# A nanobody against a TIGR01244 family phosphatase

The target was a TIGR01244 family phosphatase from Burkholderiales, or possibly one domain of it.

Target sequence: MTDSLRCERIDDDLAITGQLVPQALAAVAAAGFRAVINNRPDHEGGAAQPTSDEIEQAARAAGLDYRWVPVPPSGHTLQQAQAMARAVAELPKPVLAFCRTGRRSAALHRLGQDRS

Starting nanobody: QVQLVESGGGLVQAGASLRLSCAASGSLLSLPGHSMGWYRQAPGKQRELVAAINEGRGTINYADSVKGRFTISRDRAKNMVYLQMNSLKPEDTAVYYCNFGGMSRGVLTTSWGQGTQVTVSS

Predicted structure:
Amino acid sequence: MTDSLRCERIDDDLAITGQLVPQALAAVAAAGFRAVINNRPDHEGGAAQPTSDEIEQAARAAGLDYRWVPVPPSGHTLQQAQAMARAVAELPKPVLAFCRTGRRSAALHRLGQDRS
Amino acid sequence: QVQLVESGGGLVQAGASLRLSCAASGSLLSLPGHSMGWYRQAPGKQRELVAAINEGRGTINYADSVKGRFTISRDRAKNMVYLQMNSLKPEDTAVYYCNFGGMSRGVLTTSWGQGTQVTVSS
């Protein structure tokens, strides 16, 4: 059985993708990622969206470290960009970050890198 | 594509050993930095990592619950991955899956075998 997940490598440390489901976390680990960052606030996509707790449980079962750095679609703050930078610095690499589409994850990471 | 075929499962008593084998084939085995390994799933539980080898770095990861008891190895000439399971416990009872994971051109690809049952009785 073969599954595929489209993701985009941003740099050596980080790739991004859209919303993950709990069942996908084993595949993420198998592809060589060591950690997952969730940039999506709970309930943004309603009842169909897995919660941060559900994703964390699946990630840890797959041997992945997990961090929740929620950023709403309306925009991000400097504090959220700093939290993202700390998460990427602290977590084992490579890291896969996600939100609804991955765009917020990518933007947040670029802001953190530019300030260092 | 990667094809994976597991063998070596069975019913054993607690304290026994088993050796699982996984025959791998396919063009994606040439991807640099791919991982191969073993996951397991007990009824009503999530599939969890047991052991994995990353080919690019040669690193090996084990779940804490199996460290010191299980050993993963790979025979590259035969495209085989092995899991030596010693000191088996009833909590090791699960379906064990051979796994491949790699990424090429922005696509994360993973493949799973059909699974082999391991049952450990007290």

The site comprised the target's N-terminal strand (M1 to R9), an alanine-rich helix (around A26 to A31), the following loop with F33, and a second helix carrying A58, A61 and A62. All structures and binding outcomes here were computed, not measured. Numbering runs sequentially along each chain and follows no antibody scheme.

In the starting model, the binder's CDR3 lay along the target strand. Binder G106, L108, T110 and framework W112 formed backbone hydrogen bonds with target C7, L5, D3 and M1, respectively. Other framework residues rested on the helices.

## CDR3 against F33 and the alanine-rich helix

The first mutant carried M103→F in CDR3, and predicted binding was essentially unchanged. The methionine had packed against target C7 and F33. The phenylalanine kept both and reached target R9, while binder L108 picked up target V28. The aromatic ring fitted, but the added contacts brought no evident benefit, and the starting design remained the running best.

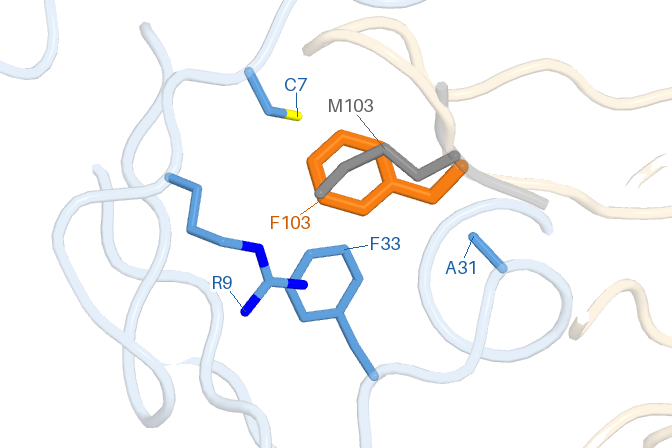
M103→F beside target C7, R9, A31 and F33, with the old side chain in gray, the new one in orange and target residues in blue. Each close-up shows one of several predicted models, with close polar atoms joined by dashes; the text goes by what most predictions agree on, which may be fewer bonds.

With S35→V in CDR1 and T110→V in CDR3, the nanobody was predicted to bind more tightly. Binder S35 had only grazed the target, whereas V35 packed on target A31 and G32. V110 kept the backbone bond to target D3, and its packing shifted from D3 and A27 to A27, A30 and A31. Valine is shaped like threonine with a methyl in place of the hydroxyl, which plausibly suited these alanines. Binder R57 also met target K93 and P94, although some framework contacts with the helices were lost. Both mutations entered the running best.

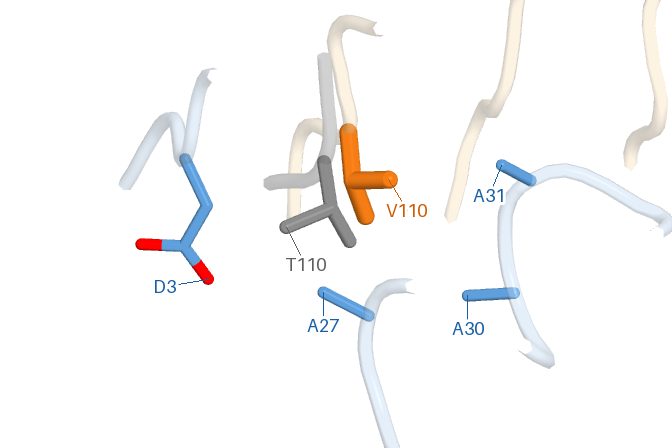
T110→V with target D3, A27, A30 and A31.

## The margins of the interface

Combining N54→E in CDR2 with V107→E in CDR3 reduced predicted binding. Binder N54 had brushed target G32, and V107 had lain loosely along target S4 to C7. The mutant could not be placed reliably, so its contacts were unknown. Glutamate suits a strand less well than valine and may have unsettled CDR3, but either mutation could have been responsible.

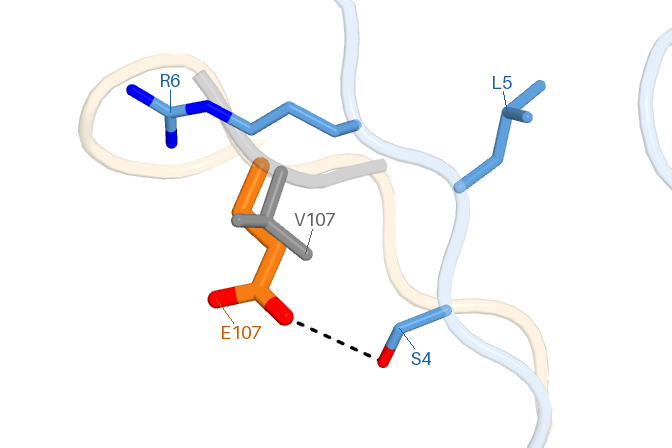
V107→E with target S4, L5 and R6.

The pair N54→L and G106→E was also expected to give a weaker binder. Binder G106 had supplied the backbone bond to target C7, and no dependable model showed whether it survived. A long acidic side chain near target E8 might have been unwelcome, though the leucine beside target G32 could equally have contributed.

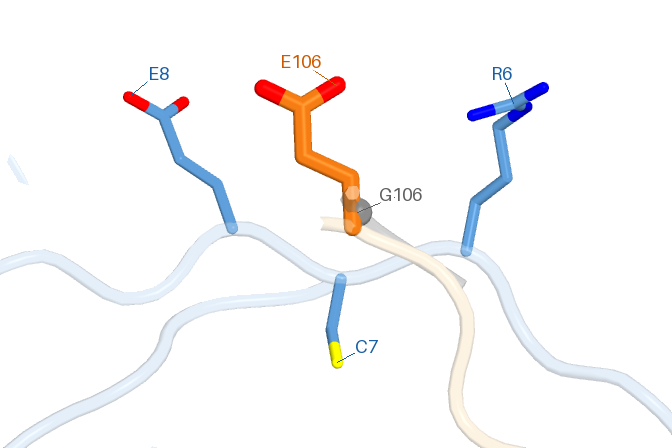
G106→E with target R6, C7 and E8.

Two CDR3 mutations, G101→Y and T109→I, produced a large predicted loss. Binder G101 had sat lightly against target A30 and A31, and T109 had skimmed target T2 to S4. The mutant's binding mode was uncertain. A glycine with little contact can still occupy a tight space, and tyrosine may have crowded the helix end, although its effect was not separated from the isoleucine's.

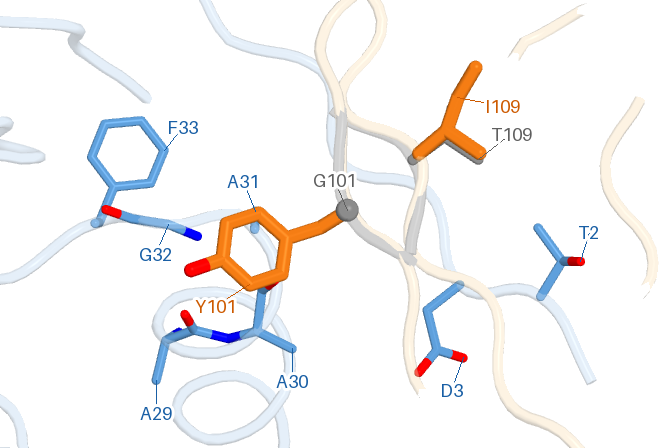
G101→Y and T109→I overlaid on the earlier design's pose, with target T2, D3 and A29 to F33.

On its own, V35→N was predicted to be tolerated, with no clear gain, and was not kept. The valine's packing on target A31 and G32 gave way to a glancing contact, and binder R57 lost target P94. Position 35 apparently did not need a hydrophobic side chain, which suggested that V110 had supplied more of the earlier gain.

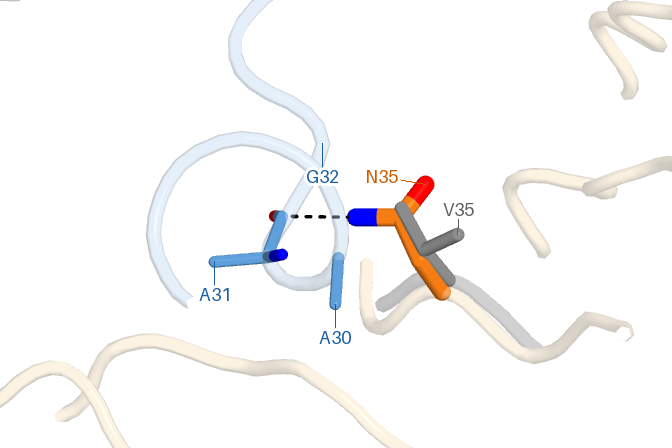
V35→N with target A30, A31 and G32.

Predicted binding fell sharply with G101→D and G106→P, and no trustworthy complex emerged. Aspartate put a charge where binder G101 had bordered target A30 and A31. Proline lacks an amide hydrogen and restricts the backbone, so it may have disrupted the pairing of position 106 with target C7. Either could have accounted for the loss.

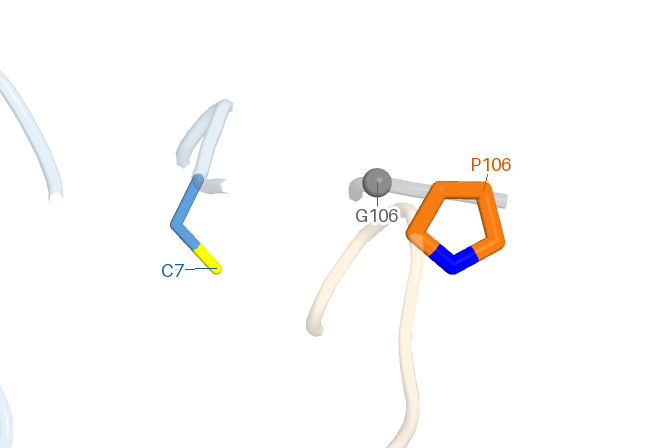
G106→P overlaid on the earlier design's pose, with target C7.

## CDR3 positions facing the helix

The single mutation V110→K was predicted to be severely damaging. The valine had packed on target A27, A30 and A31 while its backbone bonded to D3. The lysine mutant had no well-defined placement. Most likely the shallow alanine surface offered neither room for a long side chain nor a partner for its charge.

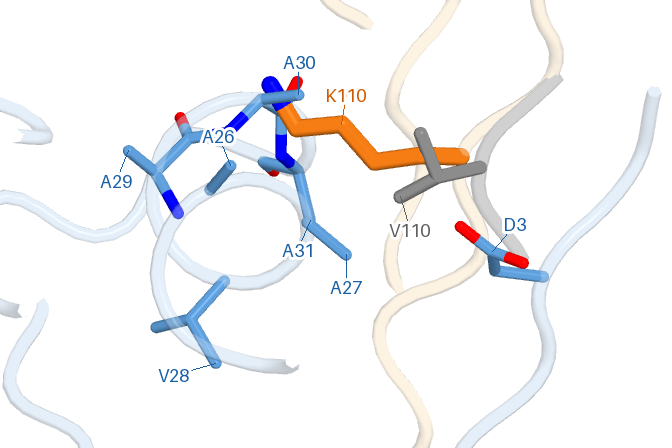
V110→K overlaid on the earlier design's pose, with target D3 and A26 to A31.

A mutant with L108→Q and V110→H was expected to be a much weaker binder. Binder L108 had bonded to the backbone of target L5 and packed among L5, C7, A31 and F33, close to the alanines under V110. The new contacts could not be established. Both mutations put polar groups on a largely nonpolar surface, where shedding water would probably have been costly.

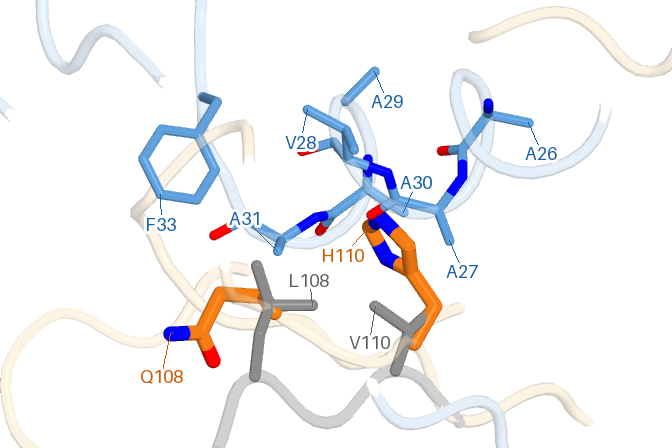
L108→Q and V110→H overlaid on the earlier design's pose, with target A26 to A31 and F33.

V110→P alone brought a large predicted loss and left the complex poorly defined. Proline is compact and nonpolar, but it cannot donate a backbone hydrogen bond and fits badly within a paired strand. Position 110 therefore seemed to need a backbone able to pair with target D3, as well as a side chain suited to the alanines.

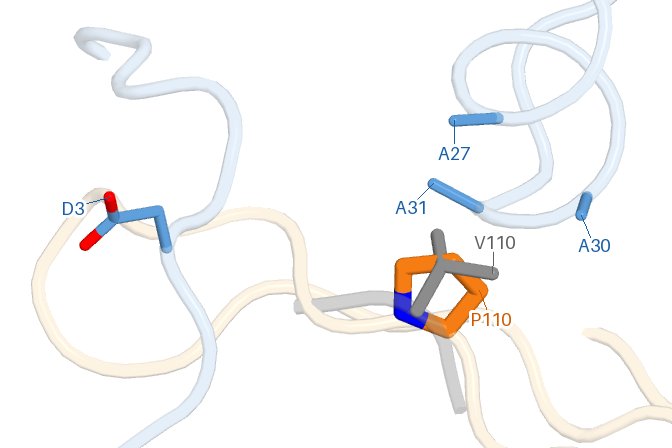
V110→P with target D3, A27, A30 and A31.

With N54→S and G101→L, the nanobody was predicted to bind more weakly. The original residues had made only light contact around target A30 to G32, and the mutant gave no reliable geometry. Tyrosine, aspartate and leucine at binder position 101 had now all accompanied losses, consistent with a shortage of space. So had every replacement of N54, but neither position had been changed alone.

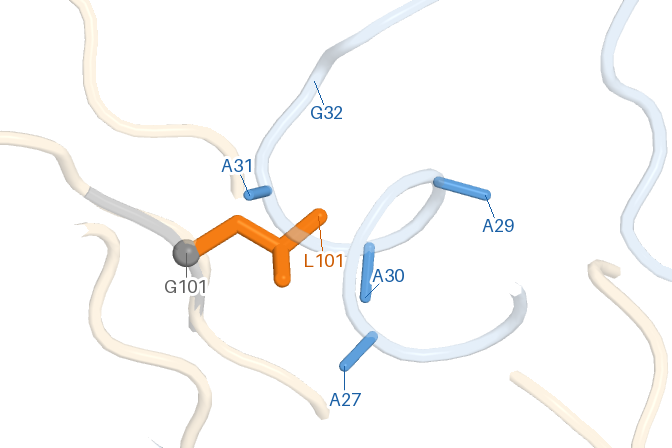
G101→L overlaid on the earlier design's pose, with target A27 and A29 to G32.

## The CDR loops along the strand and helix

N61→L in CDR2, together with G106→S, left predicted binding about the same, and neither was adopted. Binder L61 only brushed target R34, as the asparagine had. S106 preserved the backbone bond to target C7. Nearby, binder R105 added a backbone bond to target R9, and M103 gained packing on target A15 and F33. Glycine was thus not essential at 106, although the extra contacts gave no net advantage.

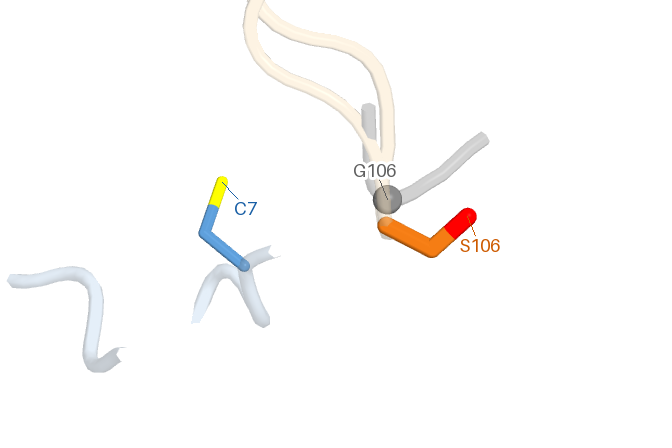
G106→S with target C7.

The CDR3 pair G102→V and L108→I gave a large predicted gain. Binder G102 had made no steady contact, and V102 merely grazed target A31. I108 kept the leucine's backbone bond to target L5 and its packing on L5, C7, A31 and F33. Elsewhere, binder Y39 gained target A26 and A62, and Q46 regained A58, while V35 lost its packing and S111 its hydrogen bond to target T2.

These contacts did not readily explain so large an effect. Valine and isoleucine are both β-branched and favor extended backbones, so they may have steadied CDR3 in its bound shape. Their contributions were not separated, and both joined the running best.

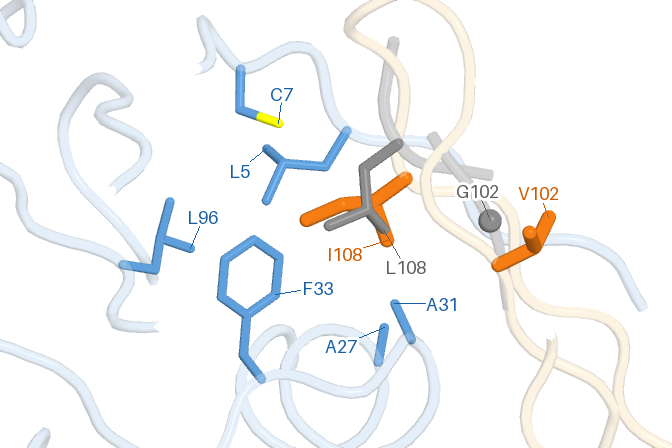
L108→I and G102→V with target L5, C7, A27, A31, F33 and L96.

Restoring two starting residues, through V35→S and V110→T, reduced predicted binding. Binder S35 hydrogen-bonded to the backbone of target A30, and S111 recovered its bond to target T2. However, T110 retained only A27 among the valine's alanine partners, while still pairing with D3. Binder Y39 also lost target A30 and A62. The new hydrogen bonds apparently did not compensate for poorer packing on the helices.

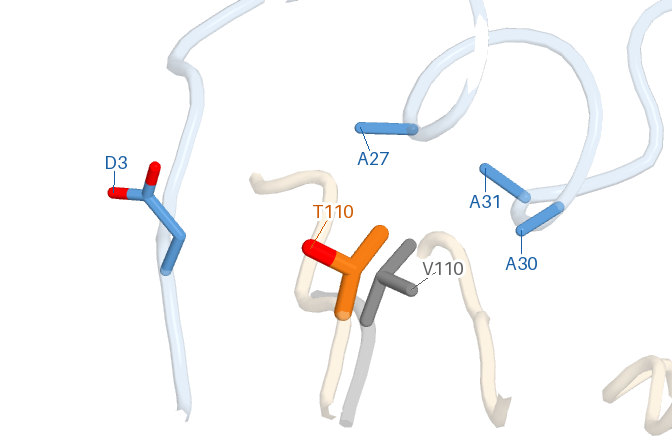
V110→T with target D3, A27, A30 and A31.

R57→E in CDR2 with V110→D was predicted to be highly damaging, and the mutant could not be positioned with confidence. Binder R57 had packed on target K93 and hydrogen-bonded to its backbone, a donor role that glutamate's side chain cannot fill. Aspartate at 110 placed a negative charge by the target's alanines and near the acidic D3. The lysine result made position 110 a likely cause, without clearing position 57.

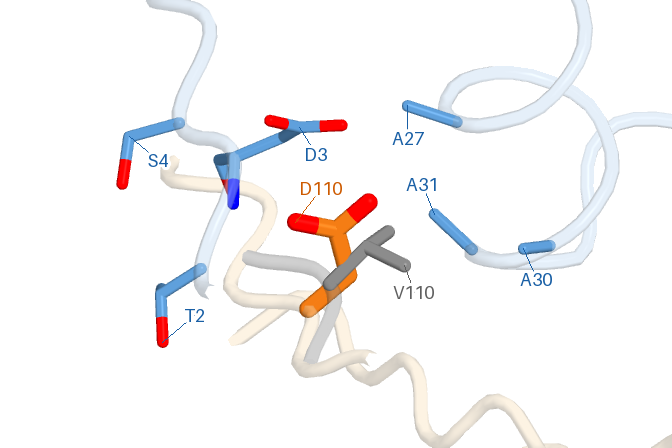
V110→D overlaid on the earlier design's pose, with target T2, D3, S4, A27, A30 and A31.

When M103→F was made again, now in the running best carrying V35, V102, I108 and V110, predicted binding was greatly improved, and the mutation was kept. The methionine had packed on target C7, R9 and F33. The phenylalanine held these and added target A15, while binder I108 gained target V28. The contacts resembled those of the first mutant and did not fully explain the different outcome. Perhaps the intervening mutations had positioned CDR3 so that the rigid ring could sit more snugly.

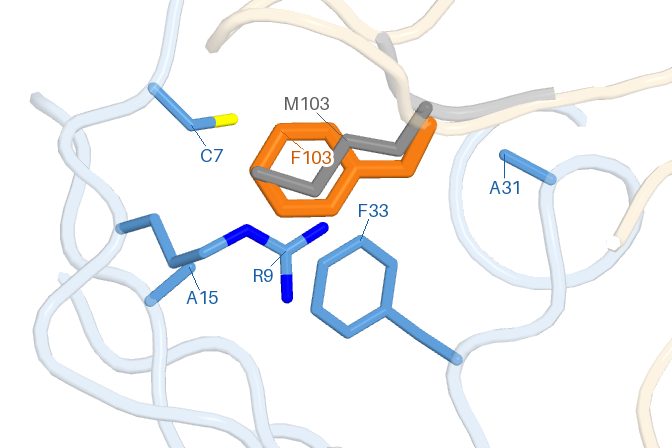
M103→F with target C7, R9, A15, A31 and F33.

## What the target wants from a binder

The best design overall carried S35→V, G102→V, M103→F, L108→I and T110→V. Its complex was modelled with confidence, and it was predicted to bind far more tightly than the starting nanobody.

Final nanobody: QVQLVESGGGLVQAGASLRLSCAASGSLLSLPGHVMGWYRQAPGKQRELVAAINEGRGTINYADSVKGRFTISRDRAKNMVYLQMNSLKPEDTAVYYCNFGVFSRGVITVSWGQGTQVTVSS

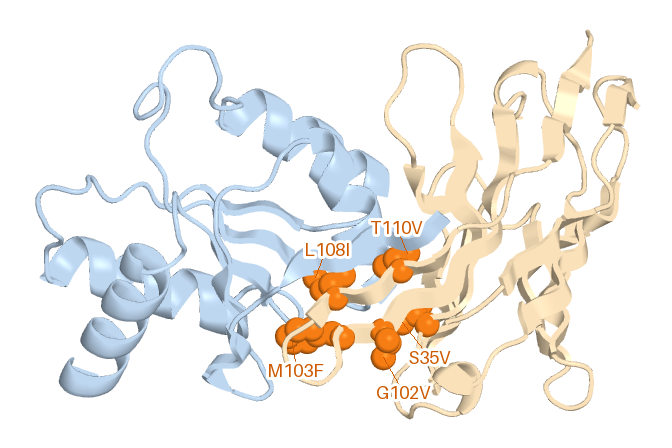
The whole final complex, with the target in pale blue, the binder in pale orange and side chains that differ from the start as orange spheres.

The predictions favored an extended binder strand, with positions 106, 108, 110 and 112 pairing with the backbone of target C7, L5, D3 and M1. Along it they favored nonpolar side chains: a compact valine at 110 against the helix alanines, and isoleucine at 108 among target L5, C7, V28, A31 and F33, paired with valine at 102. Phenylalanine at 103 helped in that setting, though not in the starting design. Binder Y39, Q46, E48 and L49 supported the interface on the helices, and R57 held target K93.

Binder position 35 accepted valine or asparagine, and serine at 106 was tolerated alongside leucine at 61. The predictions argued most directly against lysine or proline at 110. On the weaker evidence of paired mutations, they also disfavored other polar residues at 108 and 110, glutamate or proline at 106, and replacing G101 or N54.